# Reading a minibinder's interface with an OmpA family protein

A tyrosine on a helix is the only aromatic residue in this binding site. It lies beside a hydrophobic patch and an exposed β-strand, with arginines and glutamines around the rim. The target is an OmpA family protein from Gammaproteobacteria, possibly a single domain of it, and the binder is a 94-residue minibinder.

Target sequence: MLARRVLIEGHTDSVGNAQSNQRLSERRADSVRSYLTRQGISPDRLSTSGMGEARPIATNEDASGRQQNRRVEVIIENAPDRSVGGS

Starting binder sequence: DDDESPNRETLTFKDPSSISEEFAKQIQYLLIQIIDSKSDKNAKKAIKLMRELDSILREYAEAMDKKNAEKKLKKLKKEMREKIKEIEEILEED

Here is the predicted structure of the unmutated complex.
């Protein structure tokens, strides 16, 4: 019943194998969750997900694009989605 | 109206390895305050400003790789501090 929930997604570039990148992205998201919990955010408000290299936002062909893909996305919701409509 | 219920805002934090640890800690602190803000209006404003701050941080990191960028780095650092203060003021009004 808390007002605001947070989803934390970890992402990598395409360097290395996909399984290692999946685990790296999961650890990256969990590190952010652990930090937020230490600062007083209830763990019940936090969810994490590792996306590995699957969701690039820039090209992986140059260093600048790869730096953009190495990221954490923090998705902040004001309230739980109460929409059950949508047949 | 959207097909979805857009009751969420997404912040992206790129790997800021060349940004000082001081700024990284400020950004994390501001994120926590946004998450705990009681005013959805102020939180949305702060999130928009946080996106602008992230863009400035990326520009700063790119300039760090260049020679003769000292004036640009100084200007960007000032812009980052001003943006951080602006976000703090919005969140303190909660």
């Amino acid at each position: 019943m808390l007002a605001r929930r947070v989803l934390i997604e970890g992402h990598t570039d395409s360097v290395g194998n996909a399984q290692s990148n999946q685990r790296l992205s999961e650890r990256r998201a969990d590190s952010v969750r652990s930090y937020l919990t230490r600062q007083g955010i209830s763990p019940d408000r936090l969810s994490t997900s590792g996306m590995g290299e699957a969701r690039p936002i820039a090209t992986n062909e140059d260093a600048s694009g790869r730096q953009q893909n190495r990221r954490v996305e923090v998705i902040i919701e004001n309230a739980p989605d109460r929409s059950v409509g949508g047949s | 109206d959207d097909d979805e219920s857009p009751n969420r805002e997404t912040l992206t934090f790129k790997d800021p390895s060349s940004i000082s640890e001081e700024f990284a800690k400020q950004i994390q602190y501001l994120l926590i305050q946004i998450i705990d803000s009681k005013s959805d209006k102020n939180a949305k404003k702060a999130i928009k400003l946080m996106r602008e701050l992230d863009s400035i941080l990326r520009e700063y990191a790119e300039a760090m790789d260049k020679k003769n960028a000292e004036k640009k780095l100084k200007k960007l650092k000032k812009e980052m501090r001003e943006k951080i203060k602006e976000i703090e003021e919005i969140l303190e009004e909660d």

All structures and outcomes here were predicted by computation and judged at the interface, not measured.

In the starting model, binder residues 9, 11 and 13 paired through backbone hydrogen bonds with the target's Ile76, Val74 and Val72. The binder's first helix laid Leu31, Ile32 and Ile35 against the hydrophobic patch, with Ile32 touching that tyrosine, Tyr35. Each candidate was made from the best design so far, called the template, and compared with it. Replacements always refer to binder residues.

## 1. Lys14→Arg

Replacing Lys14, at the end of the binder's strand, with arginine left predicted binding essentially unchanged. Lysine had rested against the target's Gln68. Arginine preserves the positive charge, but the candidate could not be placed reliably, so its contacts were unknown. The template stayed.

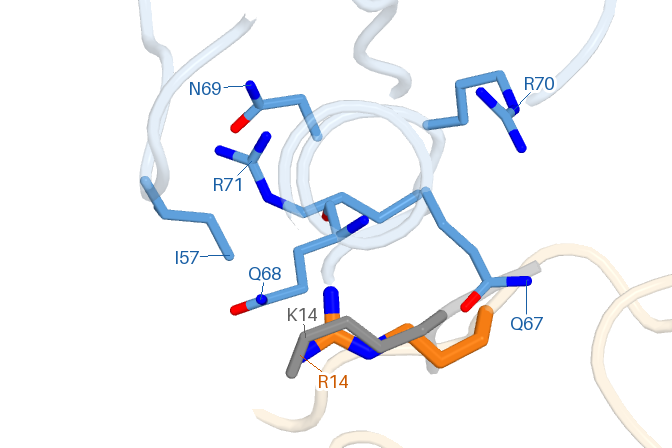
Lys14→Arg near target Gln67, Gln68, Arg70 and Arg71, with the old side chain gray, the new one orange and target residues blue. Here and below, any dashes link polar atoms that lie close in one sampled model; the text counts only contacts that most of the models share.

## 2. Lys14→Thr

With threonine at the same position, predicted binding was again about the same. This short, neutral side chain has less reach than the lysine that met target Gln68, although an uncertain model left its contacts unresolved. Removing the charge brought no evident benefit, and Lys14 remained.

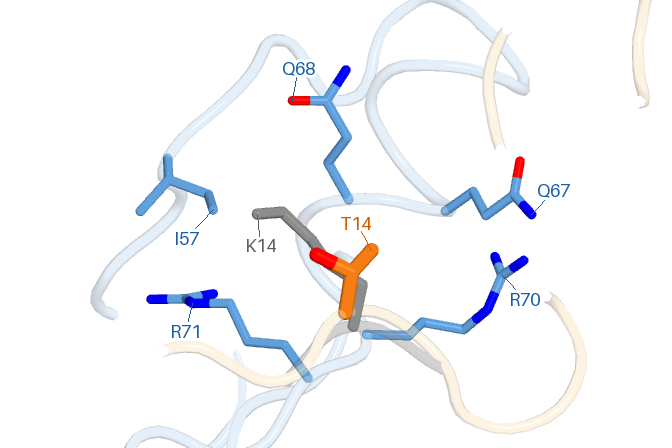
Lys14→Thr beside target Gln68, Arg70 and Arg71.

## 3. Lys14→Ile

Isoleucine at position 14 improved predicted binding. It gave up lysine's contact with target Gln68 and only grazed Gln67, Arg70 and Arg71. Elsewhere, binder Asp15 gained a salt bridge to target Arg28 and binder Glu62 a hydrogen bond to target Ser64, while binder Phe13 stopped packing against target Val74.

The benefit may have been indirect, through better seating of neighbouring residues. Charge removal and β-branching alone could not explain it, since threonine offered both. This candidate became the template.

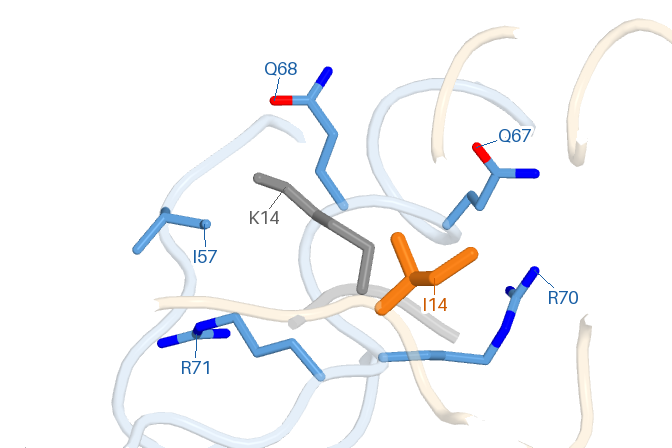
Lys14→Ile among target Ile57, Gln67, Arg70 and Arg71.

## 4. Arg58→Asp

Changing Arg58, in the binder's second helix, to aspartate was predicted to diminish binding. Arginine had only brushed the target's Gln67, Gln68 and Arg71, yet the candidate had no dependable pose without it. Reach or positive charge may have mattered more than those light contacts suggested. Arg58 was kept.

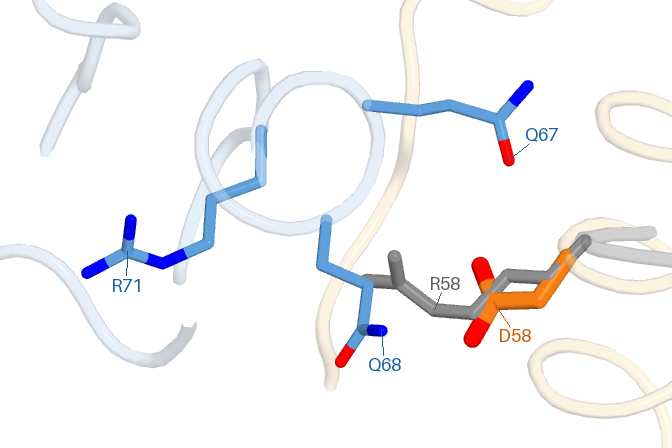
Arg58→Asp laid onto the earlier design's pose, near target Gln67, Gln68 and Arg71.

## 5. Ile27→Thr

Threonine in place of Ile27, in the first helix, was predicted to boost binding. Neither side chain touched the target consistently. Binder Phe13 regained its packing against target Val74 and binder Asp15 settled against target Arg70, while binder Thr12 lost contact with target Glu73. The smaller side chain perhaps let the binder's helix and strand adjust. The replacement was carried forward.

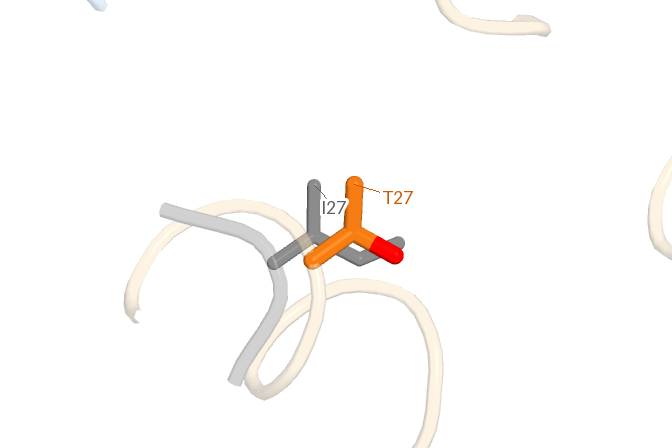
Ile27→Thr, with no target residue close enough to be drawn.

## 6. Glu9→Ile, Thr10→Ser, Phe13→Met and Arg58→Asn

Together, Glu9→Ile, Thr10→Ser and Phe13→Met in the strand and Arg58→Asn in the second helix reduced predicted binding. Ile9 leaned on target Ile76 but lacked the earlier backbone hydrogen bond. Ser10 merely skimmed target Glu73, whereas threonine had packed against Ile75. Met13 retained neither the backbone bond to target Val72 nor the contact with Val74, and position 58 still touched the target only lightly.

Binder Arg8 also lost its salt bridge to target Glu77, and binder Asp15 its backbone bond to target Arg70. The strand pairing seemed to have loosened, though no single replacement could be blamed. None was kept.

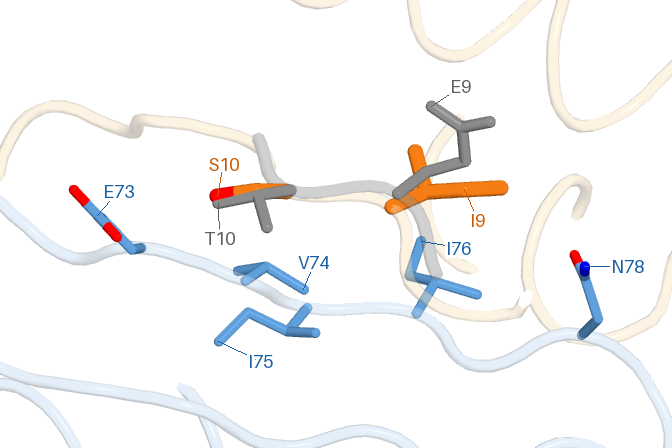
Glu9→Ile and Thr10→Ser opposite target residues Glu73 to Ile76 and Asn78.

## 7. Phe13→Leu

Predicted binding improved when the strand's Phe13 became leucine. The backbone hydrogen bond to target Val72 survived, but the ring's packing against Val74 disappeared. A smaller hydrophobic side chain may have fitted more comfortably, although the contacts did not explain the gain. Leu13 joined the template.

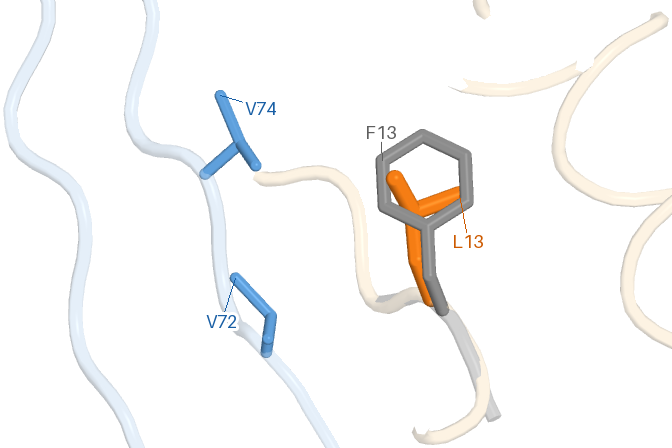
Phe13→Leu next to target Val72 and Val74.

## 8. Leu31→Lys

Lysine at position 31, in the first helix, sharply reduced predicted binding. Leucine had nestled against the target's Leu36 and Val74, whereas the new candidate could not be positioned with confidence. Burying a charge among hydrophobic side chains is costly, which probably contributed. The template kept its leucine.

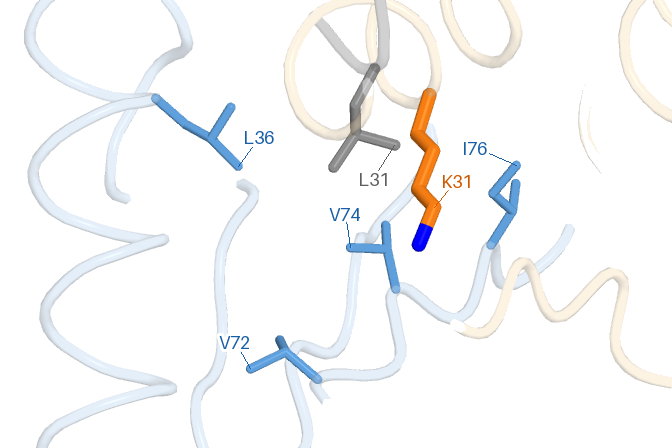
Leu31→Lys facing target Leu36, Val72, Val74 and Ile76.

## 9. Glu9→Asp

Shortening the strand's Glu9 to aspartate made no clear difference to predicted binding. Both residues hydrogen-bonded to target Ile76 through the backbone, an interaction that needs no particular side-chain length. Binder Asn7 gained packing against target Asn78, and binder Ile35 lost it against target Ile41. The template was retained.

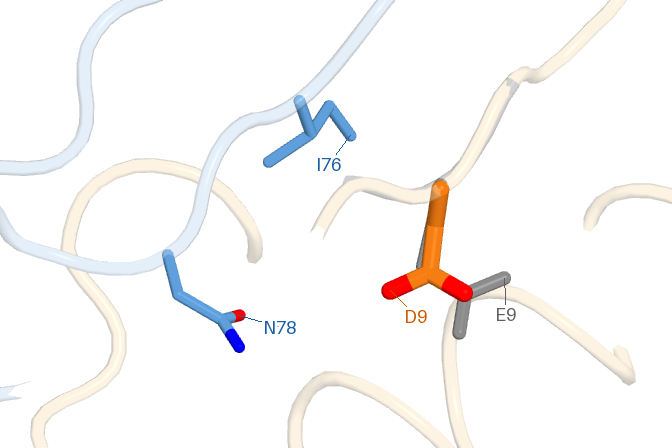
Glu9→Asp alongside target Ile76 and Asn78.

## 10. Arg58→Tyr

Tyrosine at position 58 was predicted to diminish binding greatly. In this template, the arginine lay against target Gln68, and its replacement left no trustworthy pose. A rigid, neutral ring may be a poor substitute for a flexible, charged chain along this polar rim. The candidate was set aside.

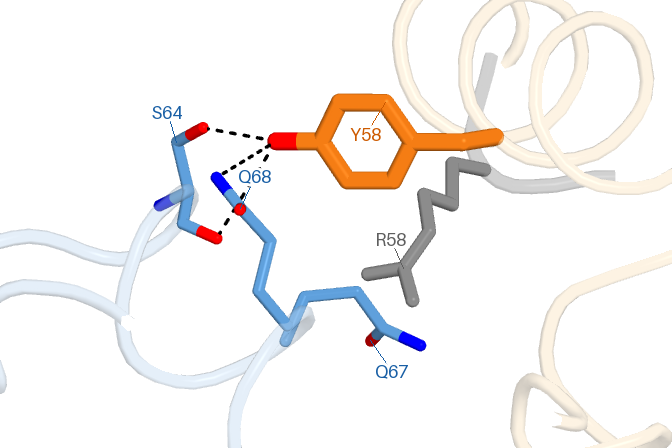
Arg58→Tyr near target Ser64, Gln67 and Gln68.

## 11. Leu31→Phe

Predicted binding fell steeply with phenylalanine in place of Leu31. Leucine's fit against target Leu36 and Val74 gave way to an unreliable model. Because phenylalanine is also hydrophobic, this result and the lysine result together suggested a pocket selective for size and shape as well as polarity. Leu31 stayed.

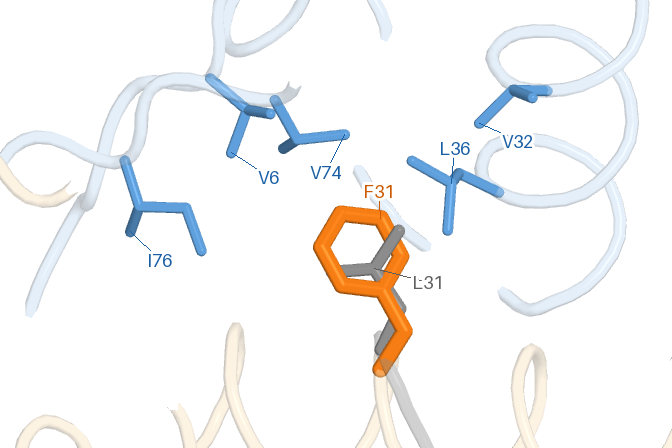
Leu31→Phe among target Val6, Val32, Leu36, Val74 and Ile76.

## 12. Asp15→Glu

Lengthening Asp15, in the loop after the strand, to glutamate reduced predicted binding. Glutamate still lay against target Arg28 and Arg70 and kept the backbone bond to Arg70, but the salt bridge to Arg28 was gone. Binder Ile32 also lost contact with target Ile41. The extra methylene probably put the same charge in a less useful place. Aspartate was retained.

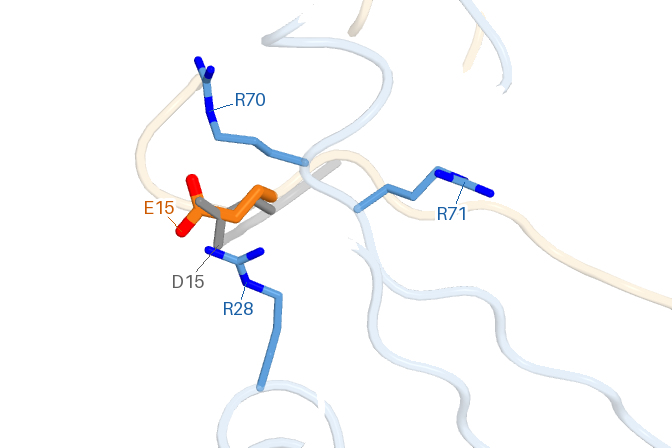
Asp15→Glu beside target Arg28, Arg70 and Arg71.

## 13. Ala61→His

Histidine in place of Ala61, in the second helix, lowered predicted binding. Alanine had scarcely reached target Gln67, whereas histidine packed against it. The contacts offered no explanation for the decline, a reminder that a fuller contact need not be a favorable one. The template did not change.

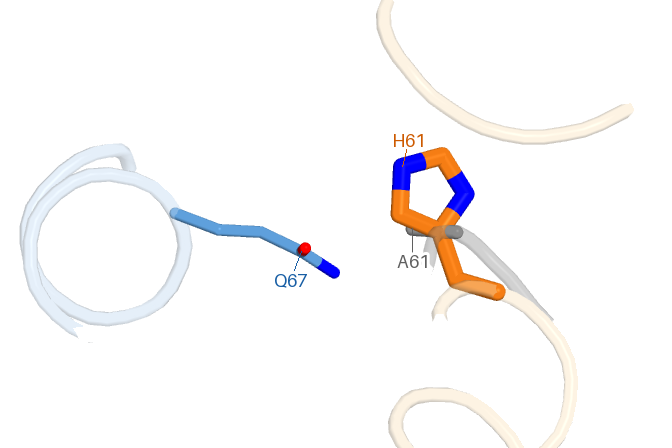
Ala61→His next to target Gln67.

## 14. Glu9→Gln, Ser17→Glu, Gln33→Leu and Ala61→Arg

The combination of Glu9→Gln in the strand, Ser17→Glu in the following loop, Gln33→Leu in the first helix and Ala61→Arg in the second was predicted to boost binding. Gln9 preserved the backbone bond to target Ile76, and positions 17 and 33 made no lasting target contact before or after. Arg61 packed against target Gln67, which alanine had hardly touched. Binder Arg58 gained a hydrogen bond to Gln67's backbone, while binder Ile35 lost contact with target Ile41.

Closer engagement of Gln67 was a plausible cause, but histidine had also packed there without benefit, and no replacement was isolated. All four entered the template.

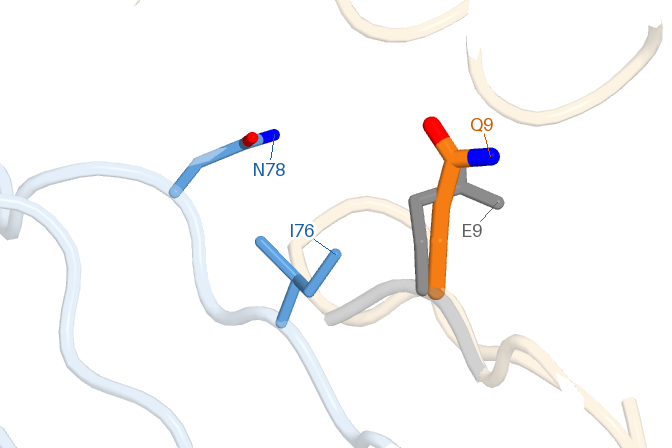
Glu9→Gln beside target Ile76 and Asn78.

## 15. Glu21→Asp

Predicted binding dropped when Glu21, in the first helix, became aspartate. Neither residue had a stable target contact, but binder Ile32 lost its packing against target Ile41, and binder Arg58 its bond to the backbone of target Gln67. Aspartate generally suits helices less well than glutamate, so a disturbance may have spread through the binder. Glu21 was kept.

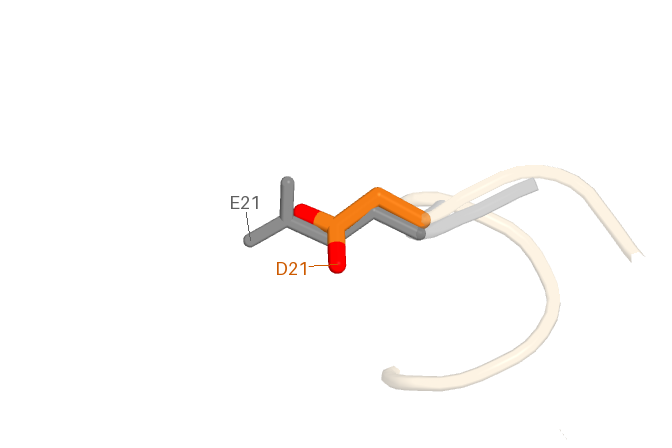
Glu21→Asp, with no target residue near enough to appear.

## 16. Tyr29→Leu

Leucine in place of the first helix's Tyr29 left predicted binding roughly unchanged. It packed against target Tyr35, which the binder's tyrosine had only grazed. Meanwhile, the backbone of binder Arg58 lost a hydrogen bond to target Gln67, possibly offsetting the new hydrophobic contact. The replacement was not adopted.

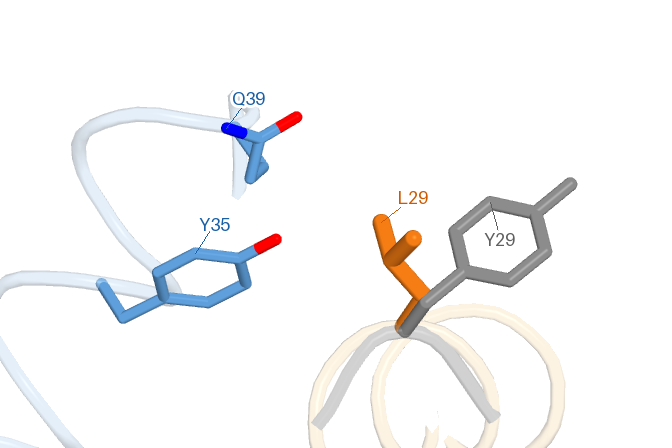
Tyr29→Leu near target Tyr35 and Gln39.

## 17. Leu31→Gln, Asp36→Asn, Ala43→Phe and Arg58→Tyr

Leu31→Gln and Asp36→Asn in the first helix, combined with Ala43→Phe and Arg58→Tyr in the second, severely reduced predicted binding. No credible pose emerged. In the template, Leu31 had packed against target Leu36 and Val74, Asp36 had formed a salt bridge with target Arg45, Ala43 had brushed target Arg4, and Arg58 had hydrogen-bonded to target Gln67.

Arg58→Tyr had already been very damaging alone in an earlier template. A polar residue in the hydrophobic patch and a neutralized aspartate may have added to the loss, but the effects could not be separated. The template stood.

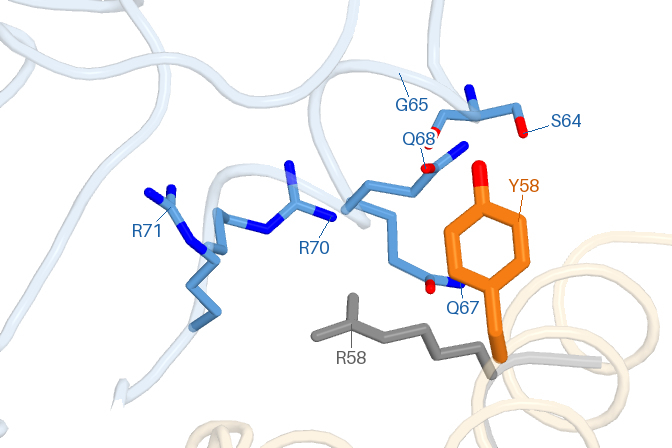
Arg58→Tyr laid onto the earlier design's pose, near target Ser64, Gln67, Gln68 and Arg71.

## 18. Arg58→Ser

Serine at position 58 was predicted to diminish binding substantially. Arginine had engaged target Gln67 through its own backbone and by reaching its side chain to Gln67's backbone. With serine, the binder's placement became uncertain. Since short, acidic and aromatic substitutes had all fared poorly, arginine's combination of length, charge and hydrogen-bond donors appeared important. It was retained.

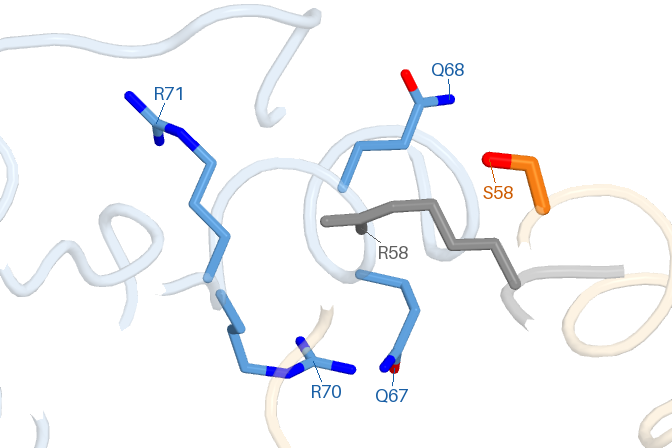
Arg58→Ser near target Gln67, Gln68, Arg70 and Arg71.

## The resulting design

The best design overall was candidate 14, carrying Glu9→Gln, Phe13→Leu, Lys14→Ile, Ser17→Glu, Ile27→Thr, Gln33→Leu and Ala61→Arg. Its predicted binding was greatly improved over the start, and its interface was modelled with confidence.

Final binder sequence: DDDESPNRQTLTLIDPESISEEFAKQTQYLLILIIDSKSDKNAKKAIKLMRELDSILREYREAMDKKNAEKKLKKLKKEMREKIKEIEEILEED

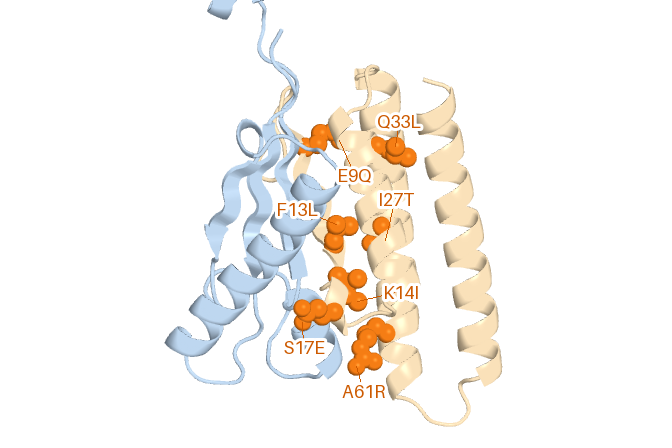
The whole final complex, with the target pale blue, the binder pale orange and side chains that differ from the start as orange spheres.

## What the target wants from a binder

The predictions favored an intact strand pairing, with binder positions 9, 11 and 13 bonded to target Ile76, Val74 and Val72, and Arg8 forming a salt bridge with target Glu77. Position 9 accepted glutamate or aspartate, and carried glutamine in the best design. Leucine was preferred to phenylalanine at 13, and isoleucine led the residues tried at 14.

On the hydrophobic patch, the models favored leucine at binder position 31, against target Leu36 and Val74. Binder Ile32, Ile35 and Ile47 supplied further packing, though they were never varied.

Around the rim, the predictions favored a short acid, binder Asp15, for target Arg28, and the long, basic Arg58 for target Gln67. Binder Asp36 and Asp40 paired with target Arg45 and Arg4, although neither was tested alone. Away from the interface, threonine at 27 and glutamate at 21 were preferred.

The computed results argued against charge or aromatic bulk at 31, a longer acid at 15, histidine at 61, replacing Arg58, and changes that loosen the paired strand.